# Reading the interface of a minibinder for SecB

The target is the preprotein translocase subunit SecB from an unclassified Ignavibacteria organism, or possibly one domain of it.

Target sequence: MQYKNYAVDKIMVESNTSDVQLADDYSDDLVIDFNVLKQENEKSFLIELFIDVNKSAKAFKSSRYRIFLKLLSVFDFSQDTSREEITKLLIPNGLAMAYSTSRGIIGELTANSINGKYILPSVNFVELIKNKSRKLKNKKKSH

The starting binder has 78 residues: SEEELIERIMEEASEIMKGREGFVEVWLKDKEGNRRLIGAIFFYEDYAFLNLSSSLKGVVSYFFEVEKDEVRVILNLN

The two are predicted to dock like this:
Amino acid sequence: MQYKNYAVDKIMVESNTSDVQLADDYSDDLVIDFNVLKQENEKSFLIELFIDVNKSAKAFKSSRYRIFLKLLSVFDFSQDTSREEITKLLIPNGLAMAYSTSRGIIGELTANSINGKYILPSVNFVELIKNKSRKLKNKKKSH
Amino acid sequence: SEEELIERIMEEASEIMKGREGFVEVWLKDKEGNRRLIGAIFFYEDYAFLNLSSSLKGVVSYFFEVEKDEVRVILNLN
Repeated sequence: MQYKNYAVDKIMVESNTSDVQLADDYSDDLVIDFNVLKQENEKSFLIELFIDVNKSAKAFKSSRYRIFLKLLSVFDFSQDTSREEITKLLIPNGLAMAYSTSRGIIGELTANSINGKYILPSVNFVELIKNKSRKLKNKKKSH
Repeated sequence: SEEELIERIMEEASEIMKGREGFVEVWLKDKEGNRRLIGAIFFYEDYAFLNLSSSLKGVVSYFFEVEKDEVRVILNLN
């Protein structure tokens, strides 16, 4: 699997300039979503990653930042890679790589901002995949 | 409805995959027989998820093609 390219589709960062005492980042409202799209080129895949930090006015009121990022990430596989192997690599590792890239982008953008560098927290990708998906009948019960 | 169609397609794809991990391609086919890839159903662990780059409005029927390890669903447009 090759992380061939990425591009920012949209990014927005708003610094909180309020004079009230800001909460620490533990109370940030972080929402992550994603789409996985097969491209018509053989064994090329697009992950669209959506990151929302403190989207609501209530969450932003006491937070350092409101952040939105839509990141596009392209992953390529050799023609000899099976569909099973692609799925096993792309879904967990592709998401983790895209999120790590997003952390770098947001960290760099906020590094010189008035409220300091923002580092995305660790994320449970298993739970993220579960929340995105439909539950399958009998997949694990077919032992 | 479109949601009912998606549910039906995903259930049938799951039966074909028989607990295997992988993906099933989703294609639209027009009246001329031209096929366009619009997404894939991914089967990872005991989960399935799908994203489409096109509406399913106008789909009137569908069928699966199964060739070795390659599975795809073809959605016929009106």

The site on the target spans strand residues Phe34 to Lys38 and Phe45, helical stretches around Arg83 to Pro92 and Val126 to Lys132, and a loop containing Arg134. All structures here are computed models, and the binding outcomes are predictions drawn from them, not measurements. Each variant is compared with the parent sequence, meaning the best design up to that point.

## 1. D46E

D46E is predicted to be helpful and enters the parent sequence. In this binder loop, Asp46 makes a main-chain hydrogen bond with the main chain of target Leu136, whereas the backbone of Glu46 bonds to target Lys139. The longer side chain keeps the same charge, and this exchange of backbone partners does not clearly explain the gain.

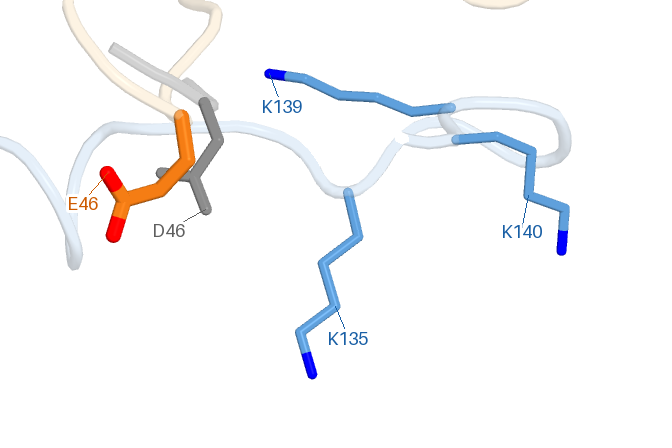
D46E beside target Lys135, Lys139 and Lys140, with the old side chain gray, the new one orange and target residues blue. The close-ups each come from a single predicted structure, whose polar contacts are dashed; only those that persist from model to model count as bonds in the text.

## 2. N51S

N51S ranks higher and is carried forward. On binder strand 3, Asn51 hydrogen-bonds to target Asn35 and the backbone of target Val36. Serine gives up the first bond in this model, keeps the second and rests against both residues. Binder Phe49 and Ser53 also reach target Ile129 and Leu37, respectively, although binder Phe23 and Leu37 lose some contact. A smaller polar side chain may let the strand settle closer.

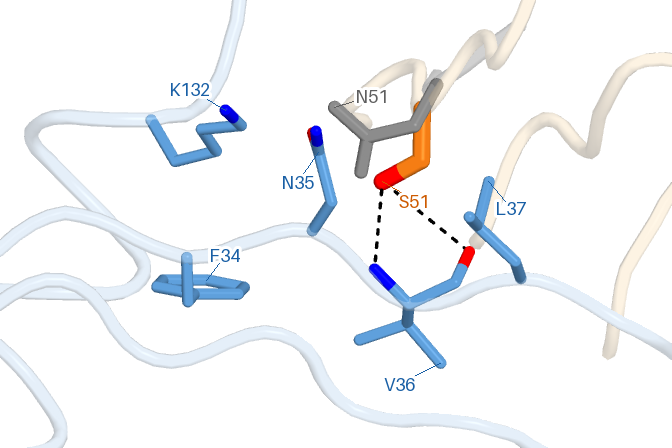
N51S with target Phe34, Asn35, Val36, Leu37 and Lys132.

## 3. E3D

E3D is predicted to be harmless, but without a gain it is not kept. Both acids form a salt bridge from binder helix 1 to target Arg134, whose long, flexible side chain can probably accommodate the shorter partner.

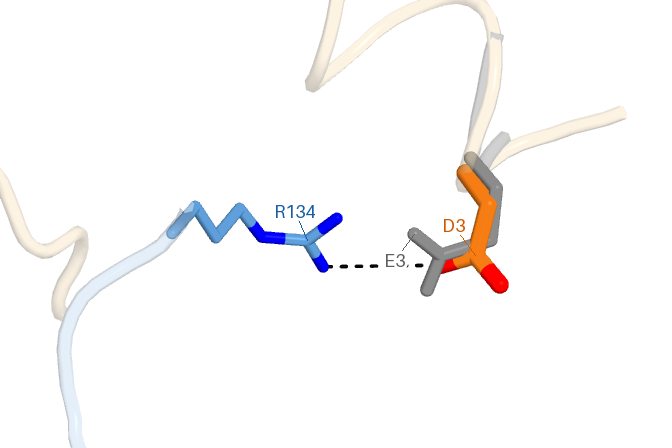
E3D with target Arg134.

## 4. E21I

E21I leaves predicted affinity about the same, so the parent sequence stands. Binder loop residue Glu21 pairs with target Lys88 but also lies near the negative charge of target Glu84. Isoleucine removes both attraction and repulsion and lies against target Glu84, Thr87 and Lys88. These effects may cancel.

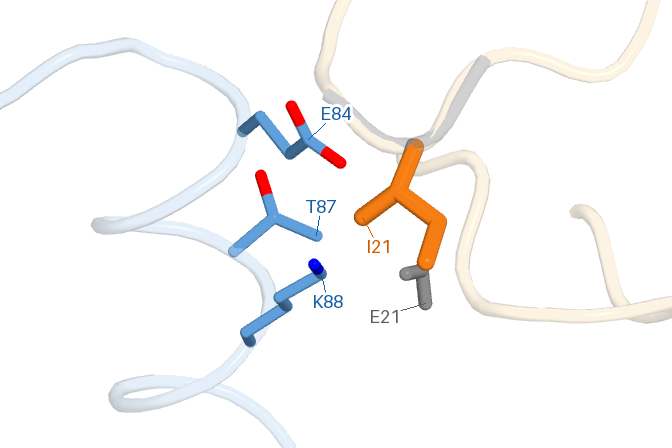
E21I with target Glu84, Thr87 and Lys88.

## 5. A40L

A40L comes out ahead in the prediction and joins the parent sequence. Ala40, on binder strand 2, makes no lasting contact with the target, while leucine reaches target Leu37, Lys38 and Phe45. Nearby, binder Phe42 trades target Phe45 for Thr87. The larger hydrophobic side chain probably fills space that alanine leaves empty, burying more nonpolar surface.

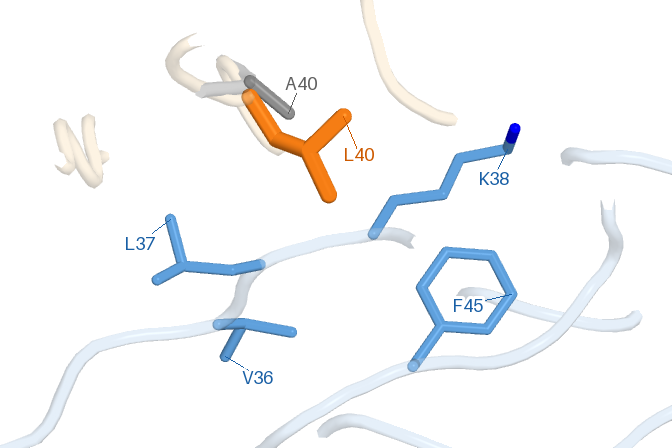
A40L with target Val36, Leu37, Lys38 and Phe45.

## 6. F42I

F42I ranks level with the parent sequence and is set aside. Phe42, on binder strand 2, touches target Val36, Thr87 and Ile91. Isoleucine loses Thr87 but retains the hydrophobic partners, and binder Leu40 now reaches target Val36. An aromatic ring appears optional here.

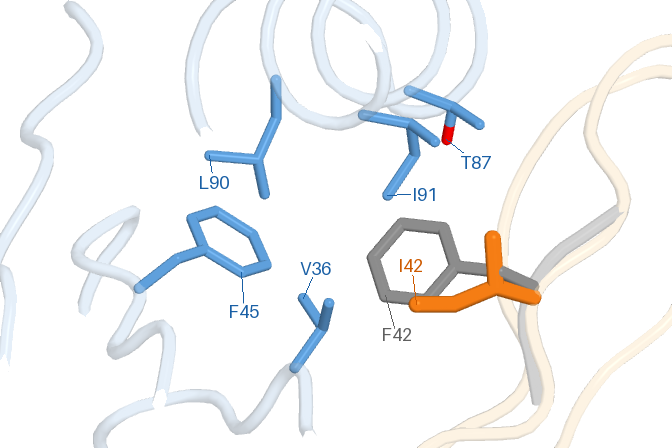
F42I with target Val36, Phe45, Thr87, Leu90 and Ile91.

## 7. D69Q

D69Q is neutral in the prediction and is not adopted. Asp69, in a binder loop, only grazes target Ser82 and Arg83, and glutamine makes no persistent contact. The acid seems to gain little from the nearby arginine.

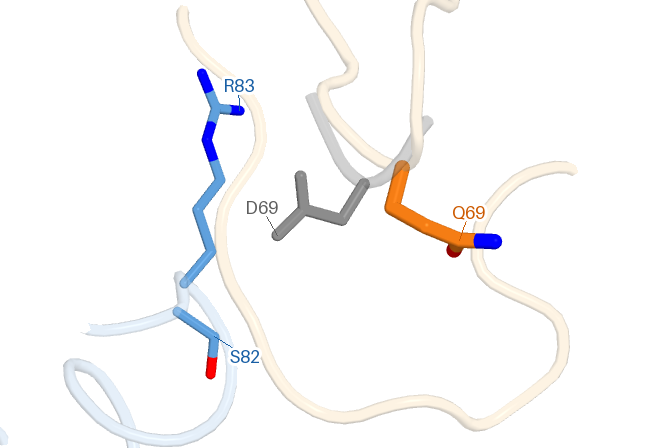
D69Q with target Ser82 and Arg83.

## 8. Y47F

Predicted affinity holds steady with Y47F, and tyrosine stays. Either ring extends from binder strand 3 to target Val126, Ile129, Lys130 and Ser133. This suggests that the ring supplies the useful contact and the hydroxyl is dispensable.

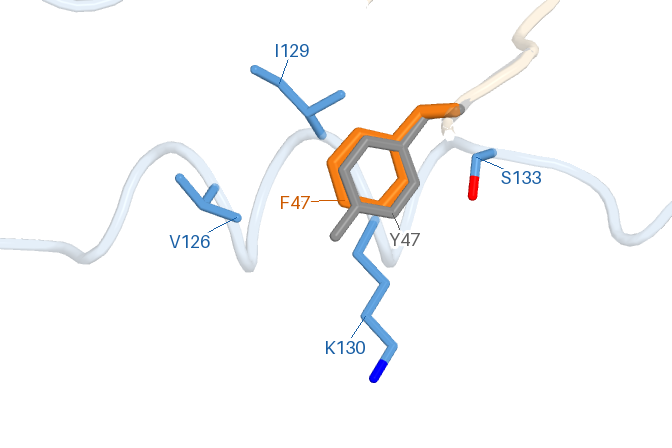
Y47F with target Val126, Ile129, Lys130 and Ser133.

## 9. V71E

V71E is predicted to be harmful and is discarded. On binder strand 5, the backbone of Val71 hydrogen-bonds to target Arg83. Glutamate replaces this bond with a salt bridge, and binder Glu70 loses its contact with the same arginine. The new ion pair may not repay the lost bond and the cost of shedding water from a charge. Valine also suits a strand better than glutamate does.

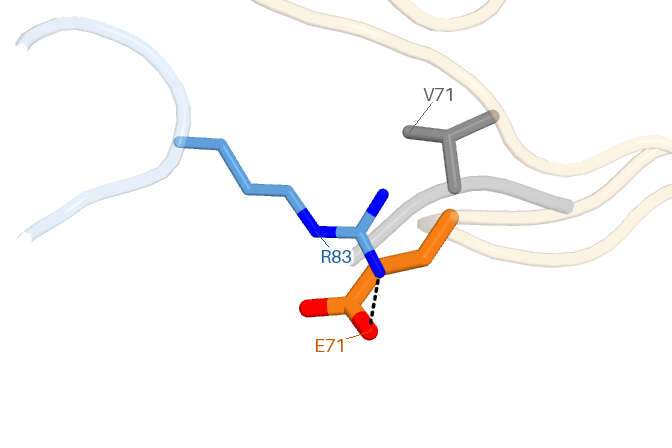
V71E with target Arg83.

## 10. G39K

G39K ranks neither higher nor lower and is not retained. Gly39, on binder strand 2, just brushes target Leu37, and lysine finds no stable partner. Contacts shift along target Asn35 to Leu37 without a net predicted benefit.

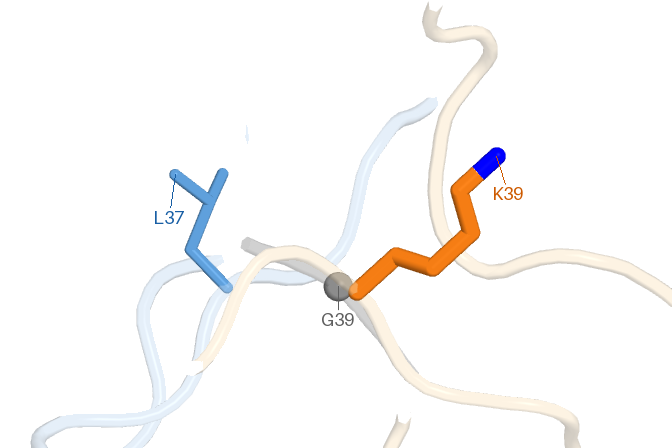
G39K with target Leu37.

## 11. F49Y

With F49Y, predicted affinity is far lower, so phenylalanine stays. Phe49, on binder strand 3, nestles among target Phe34, Ile91, Ile129 and Lys132. Tyrosine adds a hydrogen bond to the backbone of target Phe34 but loses both isoleucines, as does binder Tyr44. The hydroxyl probably pushes the ring out of its hydrophobic seat and disturbs the neighboring packing, a cost the new bond cannot cover.

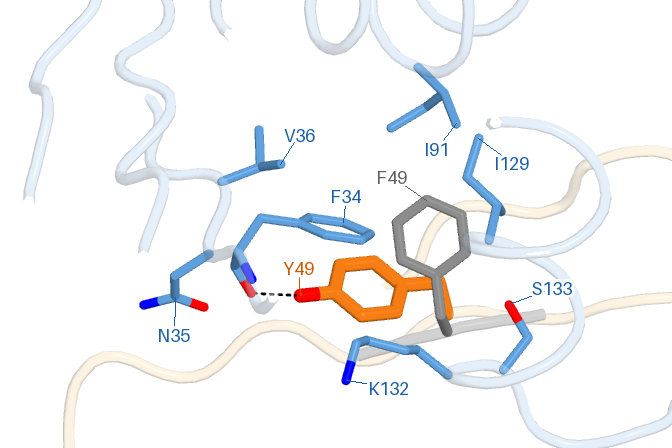
F49Y with target Phe34, Asn35, Val36, Ile91, Ile129, Lys132 and Ser133.

## 12. I38S

I38S is harmless in the prediction, and the parent sequence is unchanged. Ile38, on binder strand 2, makes only a marginal contact with target Leu37, which serine lacks. Despite lying close to position 40, this side chain seems to add little to the interface.

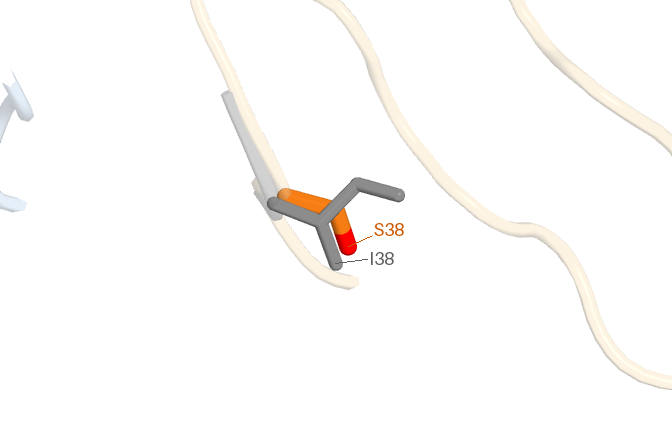
I38S, with no target residue near enough to be drawn.

## 13. E11Q

E11Q comes out even and is not kept. From binder helix 1, both glutamate and glutamine lean against target Lys137 and hydrogen-bond to its backbone. That interaction apparently needs no negative charge.

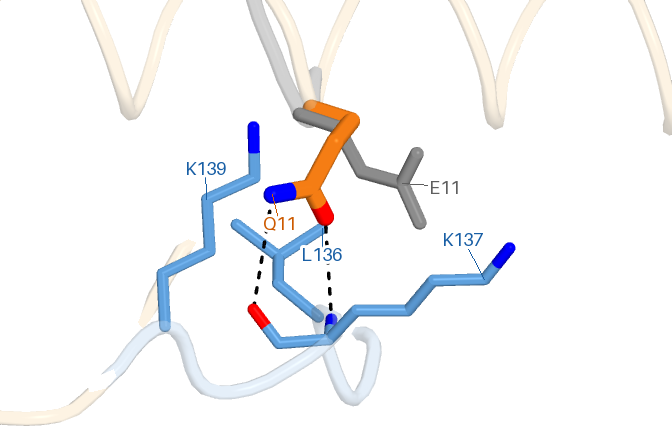
E11Q with target Leu136, Lys137 and Lys139.

## 14. K18E

K18E makes no clear difference to predicted affinity, so lysine remains. Neither side chain engages the target from this binder loop, which probably explains why reversing the charge is tolerated.

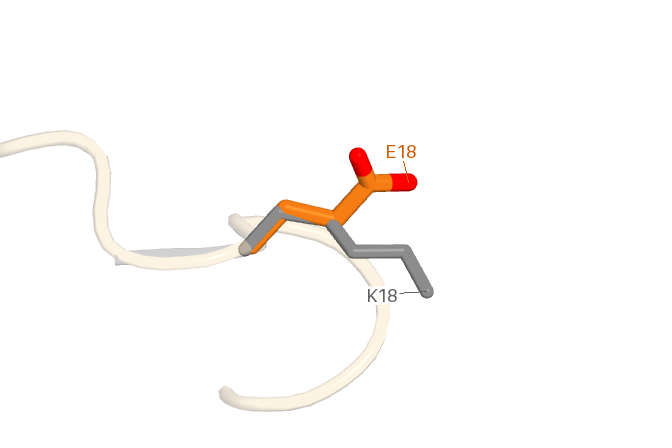
K18E, with no target residue within drawing range.

## 15. E15D

E15D ranks alongside the parent sequence and is dropped. Glu15, on binder helix 1, has no regular target partner, and the shorter aspartate has none either.

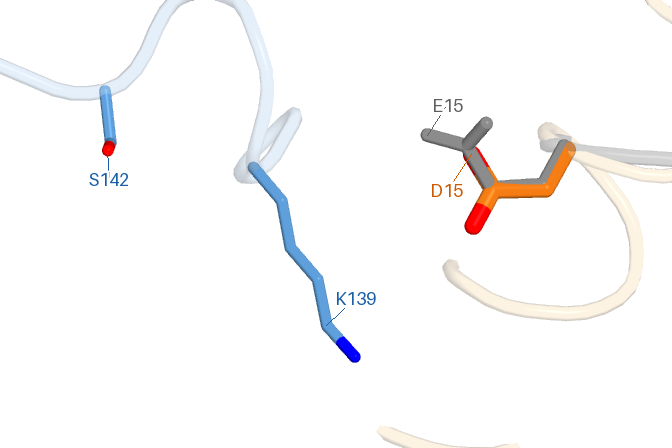
E15D with target Lys139 and Ser142.

## 16. E46D

E46D is predicted to be harmless, and glutamate is retained. This substitution undoes the first one, but in the current parent sequence neither acid keeps hold of the target from this binder loop. The earlier gain may have depended on the sequence around it, or may be less robust than it first appeared.

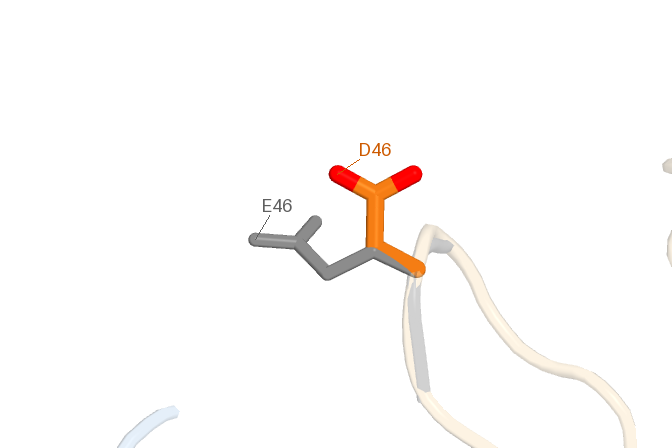
E46D, with no target residue close enough to show.

## 17. E15R

E15R leaves the ranking essentially unchanged and is not adopted. Like both acids at this position on binder helix 1, arginine forms no lasting target contact. Neither length nor charge seems to matter much here.

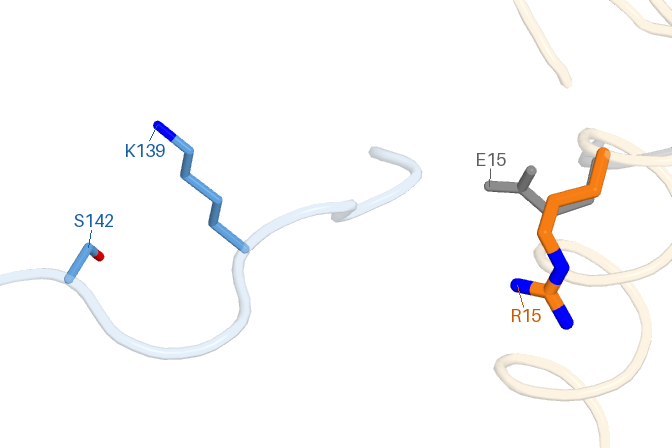
E15R with target Lys139 and Ser142.

## 18. F23Y

F23Y ties with the parent sequence in the prediction and is not carried forward. On binder strand 1, both residues sit against target Lys38, Phe45, Arg83 and Ile86, and both bond to Arg83 through their backbone. These partly polar surroundings presumably have room for a hydroxyl, unlike those of binder position 49.

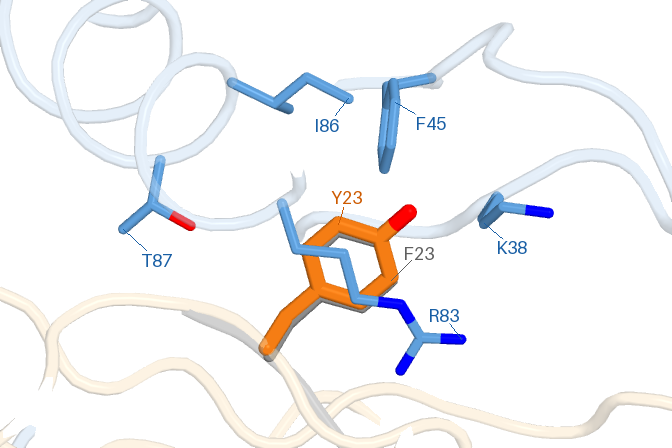
F23Y with target Lys38, Phe45, Arg83, Ile86 and Thr87.

## The final design and what SecB wants

The best design is A40L+D46E+N51S. It ranks far higher than the starting binder, and its interface is predicted with confidence.

Final sequence: SEEELIERIMEEASEIMKGREGFVEVWLKDKEGNRRLIGLIFFYEEYAFLSLSSSLKGVVSYFFEVEKDEVRVILNLN

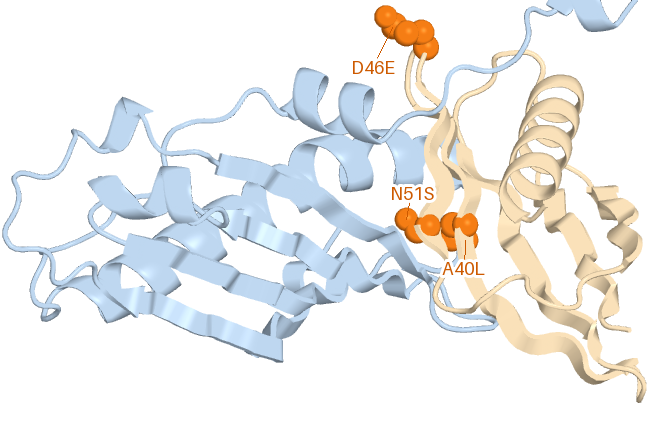
The final complex, with the target pale blue, the binder pale orange and the side chains that differ from the start as orange spheres.

The predictions favor a hydrophobic face on the binder's strands. Position 49 is the most sensitive one tested, calling for phenylalanine over tyrosine against target Phe34, Ile91 and Ile129. Leucine is preferred to alanine at binder position 40, beside target Leu37 and Phe45. Binder position 42 accepts phenylalanine or isoleucine, and positions 23 and 47 accept phenylalanine or tyrosine. Binder Tyr44 also covers target Ile91 and Ile129, though it is never varied.

Around this face, the models favor a small polar serine at binder position 51, which in the final complex hydrogen-bonds to both target Asn35 and the Val36 backbone. Either acid at binder position 3 pairs with target Arg134, and the untested binder Glu25 pairs with target Lys38 and Arg83. Evidence for glutamate at binder position 46 is mixed, while positions 11, 15, 18, 21, 38, 39 and 69 tolerate the substitutions tried.

The predictions argue against a hydroxyl on the binder's ring at position 49 and against glutamate in place of binder Val71, whose backbone bonds to target Arg83. In both cases, a new polar interaction displaces existing contacts and predicted affinity falls.